The target is a PRD domain-containing protein from Leuconostoc mesenteroides: MTQLIESALTLIRHDLLPDIDSSNLNYQRLIVHLRFFVDRLLDESHIQKGENSFDNVMSQHLSESLQKRYTSSYQCAQRVINYFEKQTKQKTGVNEQVYLTMHLQRIVDSSI

The starting binder is a 112-residue nanobody: EVQLVESGGGLVQAGGSLRLSCVASGIGVSIDIMAWYRQPPGNERDWVATILQDLLFYADSVKGRFTVSRDNAKNTLYLQMNSLEPEDTATYYCWDFMDQIWGQGTLVTVSS

Predicted complex (target, then binder):
Amino acid sequence: MTQLIESALTLIRHDLLPDIDSSNLNYQRLIVHLRFFVDRLLDESHIQKGENSFDNVMSQHLSESLQKRYTSSYQCAQRVINYFEKQTKQKTGVNEQVYLTMHLQRIVDSSI
Amino acid sequence: EVQLVESGGGLVQAGGSLRLSCVASGIGVSIDIMAWYRQPPGNERDWVATILQDLLFYADSVKGRFTVSRDNAKNTLYLQMNSLEPEDTATYYCWDFMDQIWGQGTLVTVSS
Repeated sequence: MTQLIESALTLIRHDLLPDIDSSNLNYQRLIVHLRFFVDRLLDESHIQKGENSFDNVMSQHLSESLQKRYTSSYQCAQRVINYFEKQTKQKTGVNEQVYLTMHLQRIVDSSI
Repeated sequence: EVQLVESGGGLVQAGGSLRLSCVASGIGVSIDIMAWYRQPPGNERDWVATILQDLLFYADSVKGRFTVSRDNAKNTLYLQMNSLEPEDTATYYCWDFMDQIWGQGTLVTVSS
């Protein structure tokens, strides 16, 4: 768990947020999200708590819109997700792409 | 800590209109990505509409009849439902995508 999160934060820092401050509340929310995300990936034998069935129609519209509107955060999130999928040998739903993109974008927005 | 409370449901005749409200409250509340879902009696929860900042997305079954809007000053999401049909009968829920929180729902019954 710790190594996956440290590697993800390294990717994020190099790809999108080189000057992120650990006292930033949105950064702390990102770390918490990454921990829950890794927990969901490692618990593949159980259906996700609090998140039910995959909603393809809504999630695809959101993902396409985020890719256009927040391209840098979207691409960074995709690289982190690809890393996690490779390490855990698990597939993720499109909702994880949306969640991570928005967590990253909130940090980007707070740096202005 | 974020809470969502839906209101405005009730009984309406086919062809009628209703406006639902979803009030978000709590510390750190954000209504950046909000959605409406509905659960017809005895069925699964279906996506209805999503607002992502100023972008609006609708399920095909409600396009042209339903409109989502938002009042940021009141942290309130609205669903205007026109030309209601008996098939629109359901409990309607708002969903805070980033916090993964559902409201308790408001029942809409459309009579023929």

The site is mostly helical, taking in the target's Phe54 to Tyr70 and Asn95 to Arg106, and mixes hydrophobic, polar and charged side chains. Residues are numbered sequentially along each chain, without an antibody numbering scheme. All structures and binding effects here are computed, and none is measured.

Each variant makes one swap in the reference, meaning the best design so far. At first this is the starting nanobody, which has no reliable modelled position on the target.

## Variant 1: L55S

The binder's Leu55, in CDR2, becomes a small, polar serine. Without a dependable pose, the leucine has no known partners. The variant is predicted to engage the target about as strongly as the reference does. Its pose is also uncertain, so the swap says little about this position and is not kept.

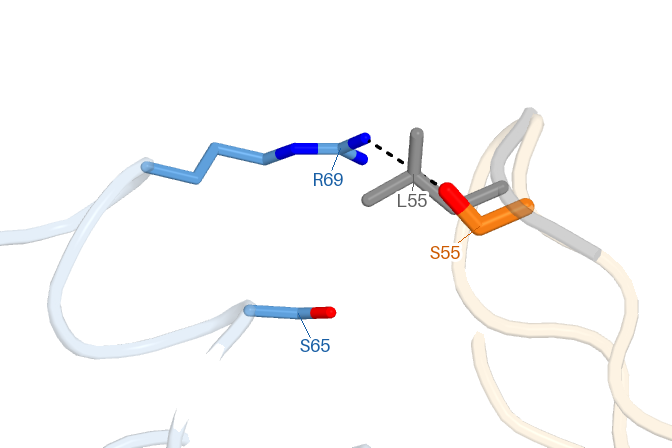
L55S near target Ser65 and Arg69, with the old side chain gray, the new one orange and target residues blue. Throughout, dashed lines are the polar contacts of just the one model drawn; the discussion ignores those that don't recur across predictions.

## Variant 2: L52D

Leu52, another CDR2 residue with no assignable contacts, becomes aspartate. This binder is a weaker predicted hit than the reference and is dropped. Charge may be unwelcome in place of a hydrophobic side chain here, but the pose remains too uncertain to tell.

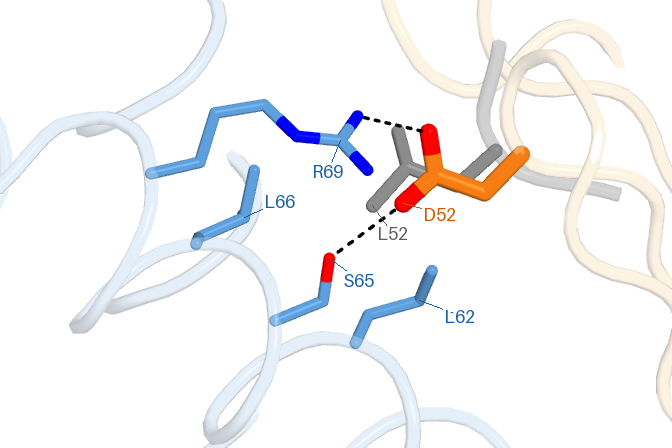
L52D near target Leu62, Ser65, Leu66 and Arg69.

## Variant 3: M98K

In CDR3, lysine replaces Met98, whose partners are likewise unknown. The variant is expected to be a weaker binder than the reference, so methionine stays. A flexible, nonpolar chain has given way to a charged one, though there are no trustworthy contacts to explain the loss.

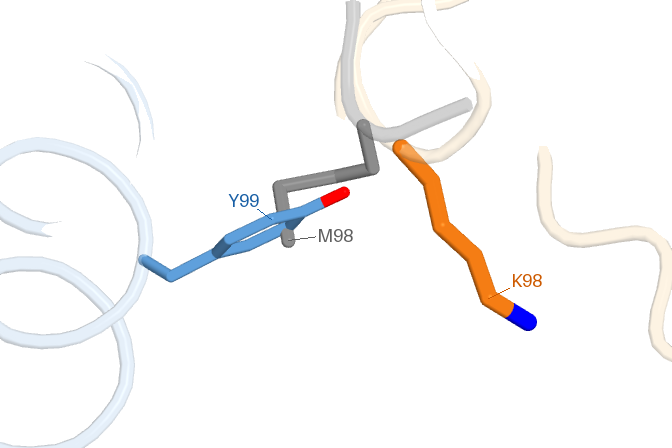
M98K near target Tyr99, with the old binder laid onto the new pose.

## Variant 4: W95R

Arginine replaces Trp95 of CDR3, which also has no established contacts. Judged against the reference, W95R confers improved predicted binding and becomes the new reference. The model now settles on a pose, with Arg95 forming a salt bridge to the target's Asp55. This charge pair plausibly helps fix the nanobody in one orientation.

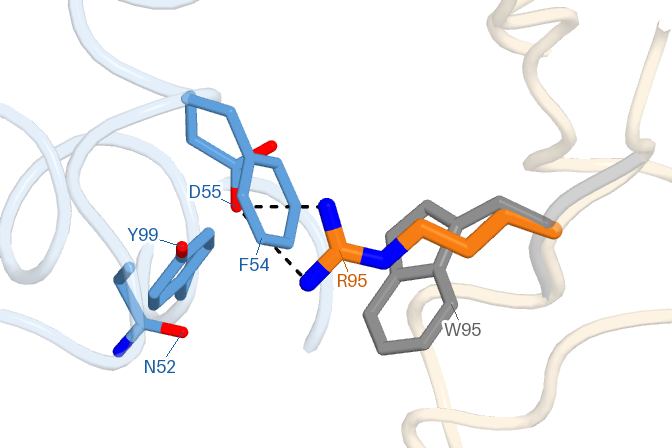
W95R near target Phe54, Asp55 and Tyr99, with the old binder laid onto the new pose.

## Variant 5: F57I

Phe57 of CDR2 rests against the target's Leu62 and Ser65. Swapping it for isoleucine yields a binder predicted to grip about as firmly as the reference, which stands. Ile57 retains only the Leu62 contact. The binder's Thr50 gains packing with target Met58, while its Asp99 loses a salt bridge to target Arg29. The aromatic ring appears dispensable.

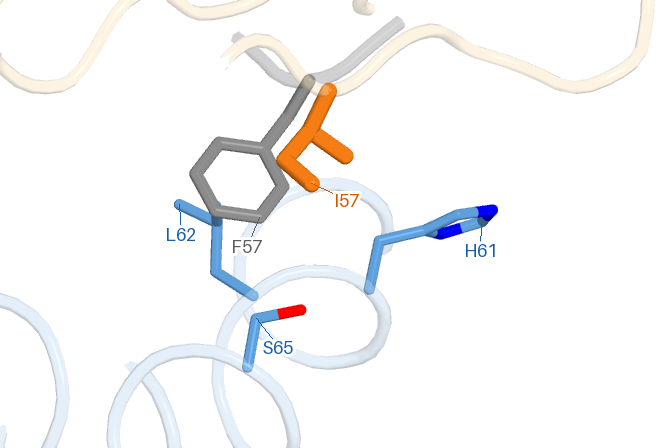
F57I near target His61, Leu62 and Ser65.

## Variant 6: L55A

The binder's Leu55, now lying against target Arg69, is trimmed to alanine. In the model, this variant engages the target about as strongly as the reference, and it is set aside. Ala55 still reaches Arg69, which may be enough in this background, although the binder's Leu52 loses its contact with target Leu66 and its Gln53 loses a hydrogen bond to target Tyr70.

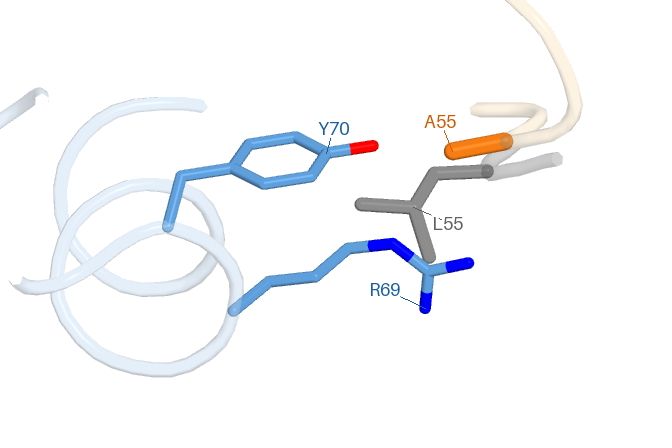
L55A near target Arg69 and Tyr70.

## Variant 7: D32E

Asp32 of CDR1 makes no lasting contact with the target, and here it is lengthened to glutamate. The result is a predicted hit comparable to the reference, which is unchanged. Glu32 finds no stable partner either, so the extra reach seems to offer nothing in this pose.

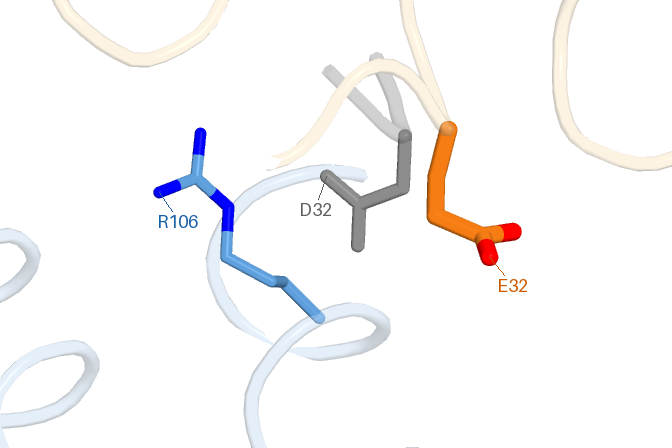
D32E near target Arg106.

## Variant 8: D54E

The same lengthening is applied to Asp54 of CDR2, which forms a salt bridge with target Arg69. The variant is computed to be about as effective a binder as the reference, and aspartate stays. Glu54 preserves the bridge, probably because the long, flexible arginine can meet either acid.

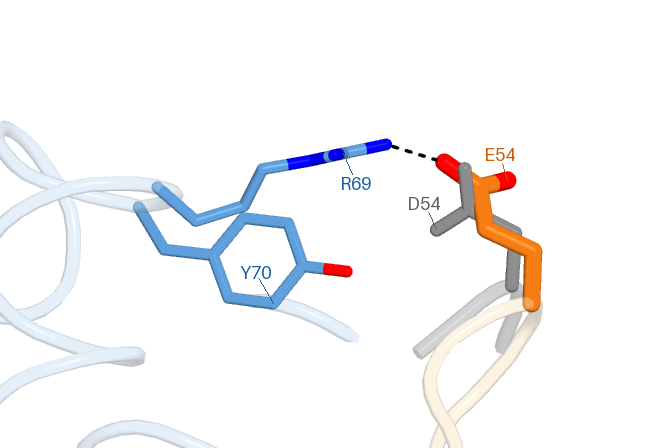
D54E near target Arg69 and Tyr70.

## Variant 9: G28Q

Gly28 of CDR1, whose backbone hydrogen-bonds to target Arg29, becomes glutamine. Judged against the reference, G28Q confers essentially no change in predicted binding and is not adopted. Gln28 has no steady partner, and the binder's Leu52 and Asp99 lose their contacts with target Leu66 and Arg29. Meanwhile its Tyr37, Thr50 and Phe97 pick up the target's Phe54 backbone, Met58 and Val98, respectively, which may compensate.

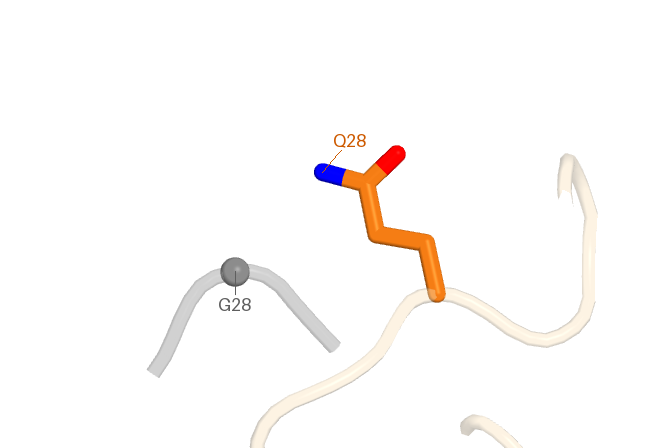
G28Q with the old binder laid onto the new pose, and no target residue close enough to draw.

## Variant 10: F57P

Proline takes the place of the binder's Phe57, which lies against target Leu62 and Ser65. The swap yields a binder expected to grip about as firmly, so the reference holds. Like isoleucine, proline keeps Leu62 and gives up Ser65. The binder's Thr50 and Phe97 gain packing with target Met58 and Val98, and its Asp99 again parts from target Arg29. That salt bridge looks expendable.

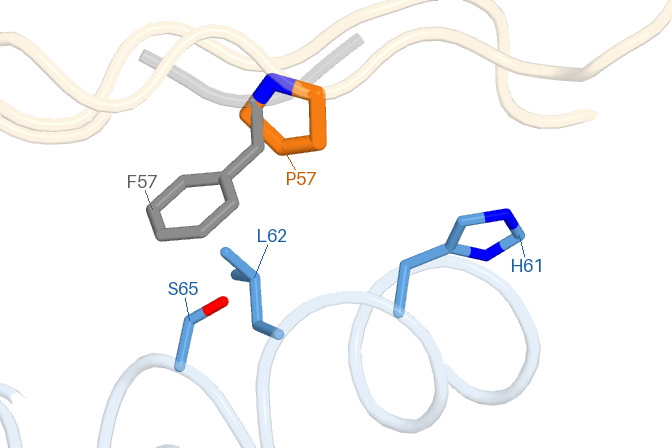
F57P near target His61, Leu62 and Ser65.

## Variant 11: Q53D

Gln53 of CDR2, which hydrogen-bonds to target Tyr70 and Asp109, becomes aspartate. The variant is predicted to engage the target more strongly and takes over as the reference, carrying W95R with it.

Asp53 keeps the Tyr70 bond but puts a negative charge near Asp109. The binder's Leu55 also eases off target Arg69, and its Met98 loses a backbone hydrogen bond to target His103. These contacts do not explain the gain, though attraction to the target's nearby Arg106 might contribute.

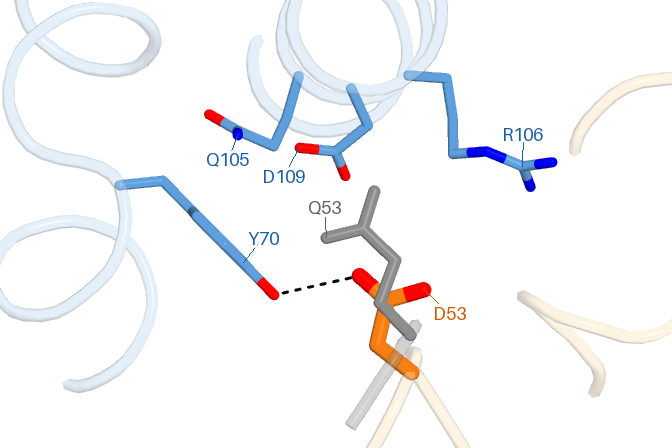
Q53D near target Tyr70, Arg106 and Asp109.

## Variant 12: F97G

Phe97 of CDR3 nestles against target Met58, Tyr99 and Met102, and glycine removes its side chain entirely. This binder is a far weaker predicted hit than the reference and is discarded.

Gly97 only grazes Tyr99, and the pose shifts. The binder's Trp47 loses target Val57 and His61, and its Ile33 loses Arg106, while its Leu52 and Met98 find target Leu62 and Met102. The ring probably serves as a hydrophobic anchor, and glycine may also loosen the loop.

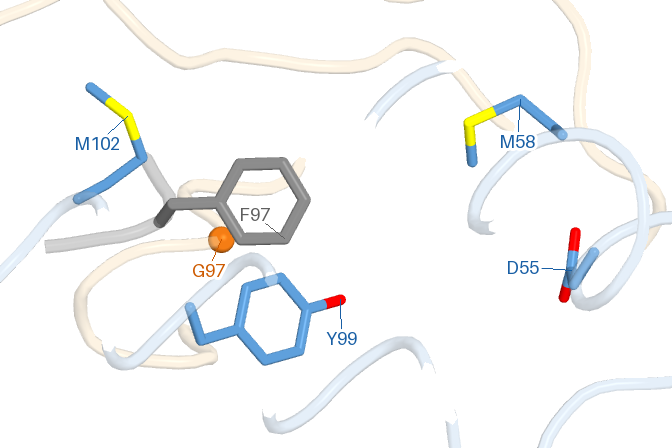
F97G near target Met58, Tyr99 and Met102.

## Variant 13: L55A

Alanine again replaces the binder's Leu55, which in the current reference only brushes target Arg69 and Tyr70. This time the variant is predicted to be a weaker binder, and leucine stays. Ala55 keeps just a faint contact with Arg69. So small a change hardly explains the drop, but a swap that was neutral before Q53D evidently need not remain so.

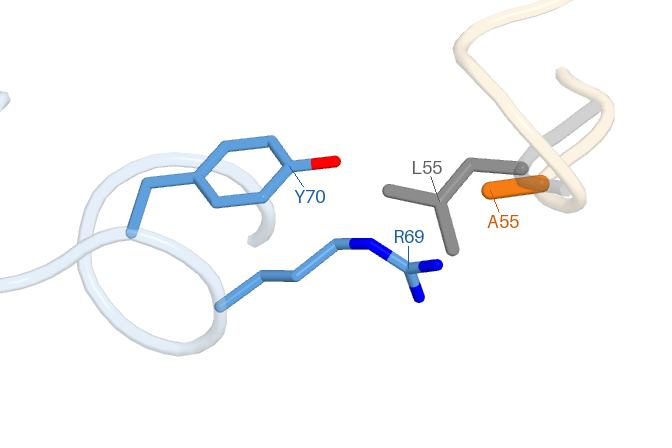
L55A in the Q53D background, near target Arg69 and Tyr70.

## Variant 14: L55F

The same binder leucine, lightly touching target Arg69 and Tyr70, is enlarged to phenylalanine. Judged against the reference, L55F confers greatly diminished predicted binding and is rejected. Phe55 actually packs more fully against Arg69, so the contacts alone do not account for this. One possibility is that the rigid ring crowds an arginine that also pairs with the binder's Asp54.

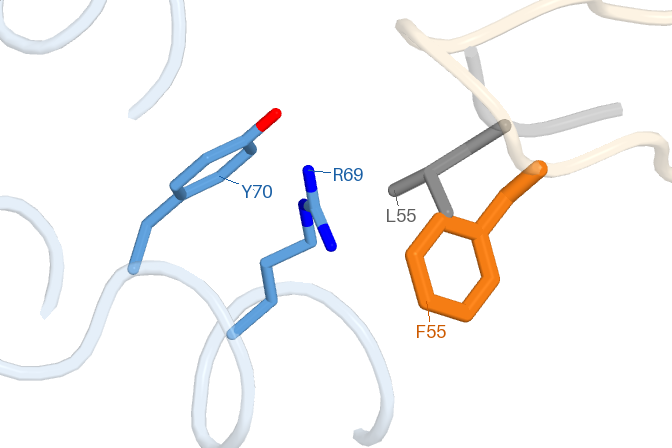
L55F near target Arg69 and Tyr70.

## Variant 15: F57Q

The binder's Phe57, still against target Leu62 and Ser65, becomes glutamine. This yields a binder predicted to grip more firmly, and it becomes the reference, retaining W95R and Q53D.

Gln57 packs against target His61 and Leu62 and hydrogen-bonds to Ser65 and the His61 backbone. Those bonds, which the isoleucine and proline side chains cannot supply, may explain the gain. The pose also shifts: the binder's Ile33 moves from target Arg106 to Leu62, its Tyr37 bonds to the target's Phe54 backbone, and its Thr50 meets Met58. The binder's Gly28 releases target Arg29, and its Asp53 escapes the repulsion from Asp109.

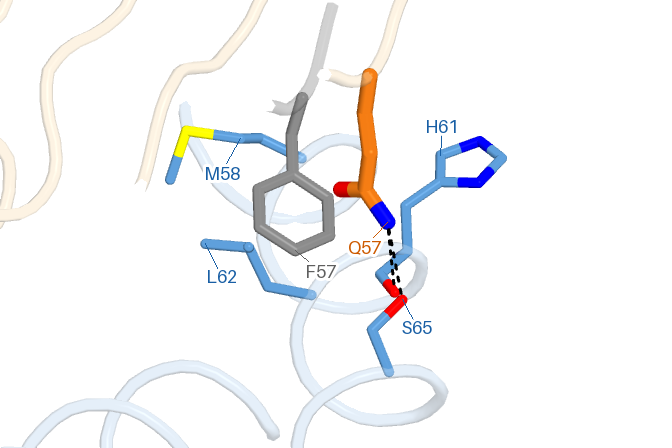
F57Q near target Met58, His61, Leu62 and Ser65.

## Variant 16: Q100R

Gln100 of CDR3 both packs against and hydrogen-bonds to target Tyr99. With arginine there, the variant is modelled as engaging the target about as strongly as the reference, so glutamine stays. Arg100 preserves both interactions but brings its positive charge near target Arg40, apparently adding no net benefit.

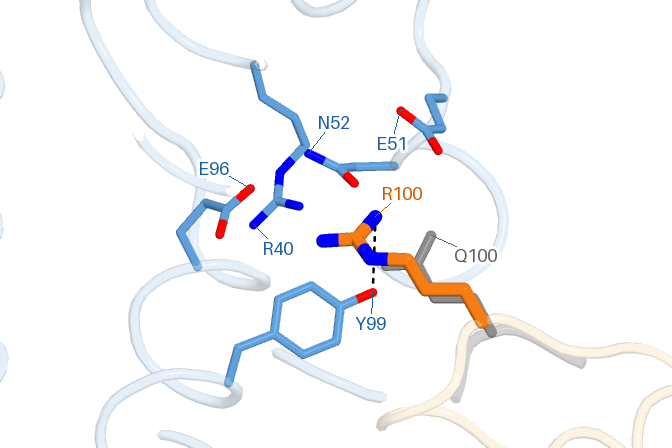
Q100R near target Arg40, Glu96 and Tyr99.

## Variant 17: D53E

The binder's Asp53 now hydrogen-bonds to target Tyr70 and forms a salt bridge with Arg106. Extending it to glutamate gives a predicted hit comparable to the reference, which is retained. Glu53 keeps Tyr70 and trades Arg106 for Arg69, plausibly an even exchange. The binder's Asp32 and Ile33 gain packing with target Met102 and Met58, while its Phe97 loses target Asn95.

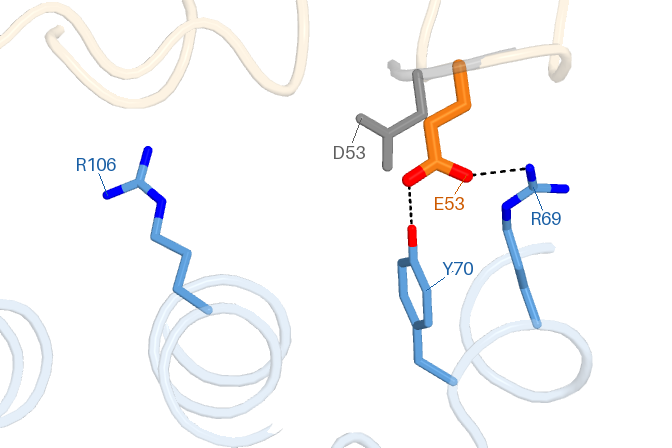
D53E near target Arg69, Tyr70 and Arg106.

## Variant 18: R95K

Lysine replaces the binder's Arg95, the salt-bridge partner of target Asp55. The variant is expected to be a much weaker binder than the reference, and arginine stays.

Lys95 still forms the bridge, so charge alone seems insufficient. The binder's Ile33, Leu55 and Phe97 lose target Leu62, Ser65 and Asn95, respectively, although its Leu52 gains Leu62 and its Asp99 regains Arg29. Arginine's flat guanidinium group may set a geometry that lysine's single amine cannot.

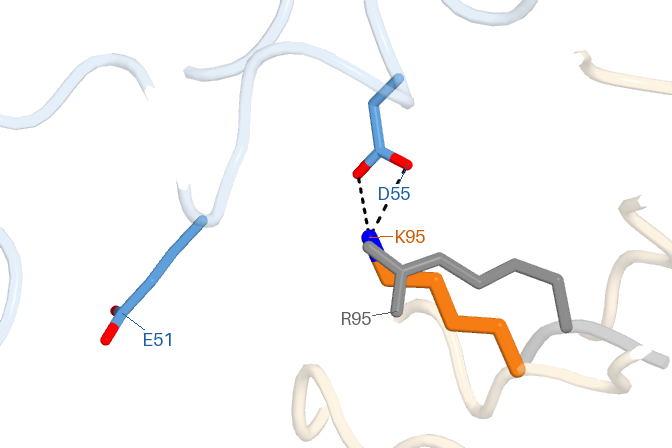
R95K near target Glu51 and Asp55.

## Variant 19: F97W

The binder's Phe97, now packed among target Asp55, Met58, Asn95, Val98 and Tyr99, grows to tryptophan. Judged against the reference, F97W confers sharply diminished predicted binding and is dropped.

Trp97 keeps those partners except Asp55. The binder's Tyr37 loses its bond to the target's Phe54 backbone, and its Gln100 stops packing against Tyr99. Taken with the glycine result, this suggests a pocket that needs filling but has little room to spare.

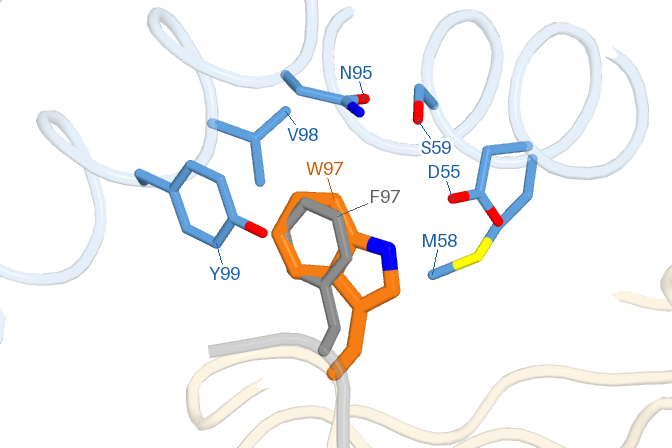
F97W near target Asp55, Met58, Asn95, Val98 and Tyr99.

## The resulting design

The best design overall combines W95R, Q53D and F57Q: EVQLVESGGGLVQAGGSLRLSCVASGIGVSIDIMAWYRQPPGNERDWVATILDDLLQYADSVKGRFTVSRDNAKNTLYLQMNSLEPEDTATYYCRDFMDQIWGQGTLVTVSS

It is predicted to bind far better than the starting nanobody, with a confidently modelled interface.

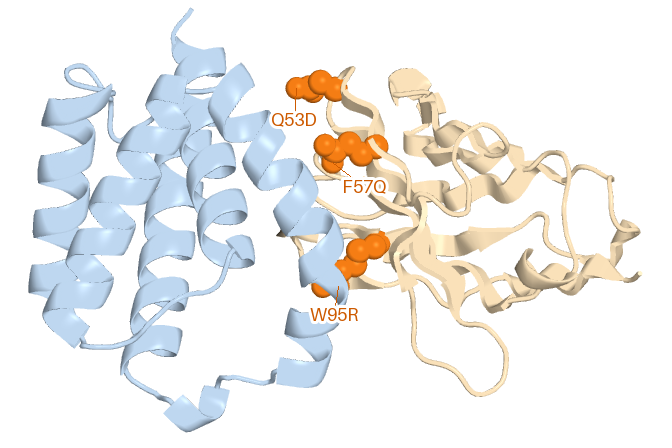
The final complex, with the target pale blue, the binder pale orange and side chains that differ from the start shown as orange spheres.

## What this target wants

The predictions favor a CDR3 anchored by Arg95 against target Asp55 and by Phe97 against target Met58, Val98 and Tyr99. Beside them, the binder's Met98 covers target Tyr99, Met102 and His103. Framework residues Tyr37, Arg45, Trp47 and Trp102 extend the modelled interface over the target's Phe54 to His61, though none was varied.

In CDR2, the predictions favor acids at 53 and 54, facing target Tyr70, Arg106 and Arg69, with aspartate and glutamate about equal. The binder's Asp32 also pairs with Arg106 in the final pose. Position 57 does best with glutamine, which can both pack and hydrogen-bond along the target's His61 to Ser65, and position 55 suits a medium-sized leucine.

The swaps to avoid are lysine at binder position 95, glycine or tryptophan at 97, and phenylalanine or, once Asp53 is present, alanine at 55. Aspartate at 52 and lysine at 98 are also disfavored, though both were tried before the pose was dependable.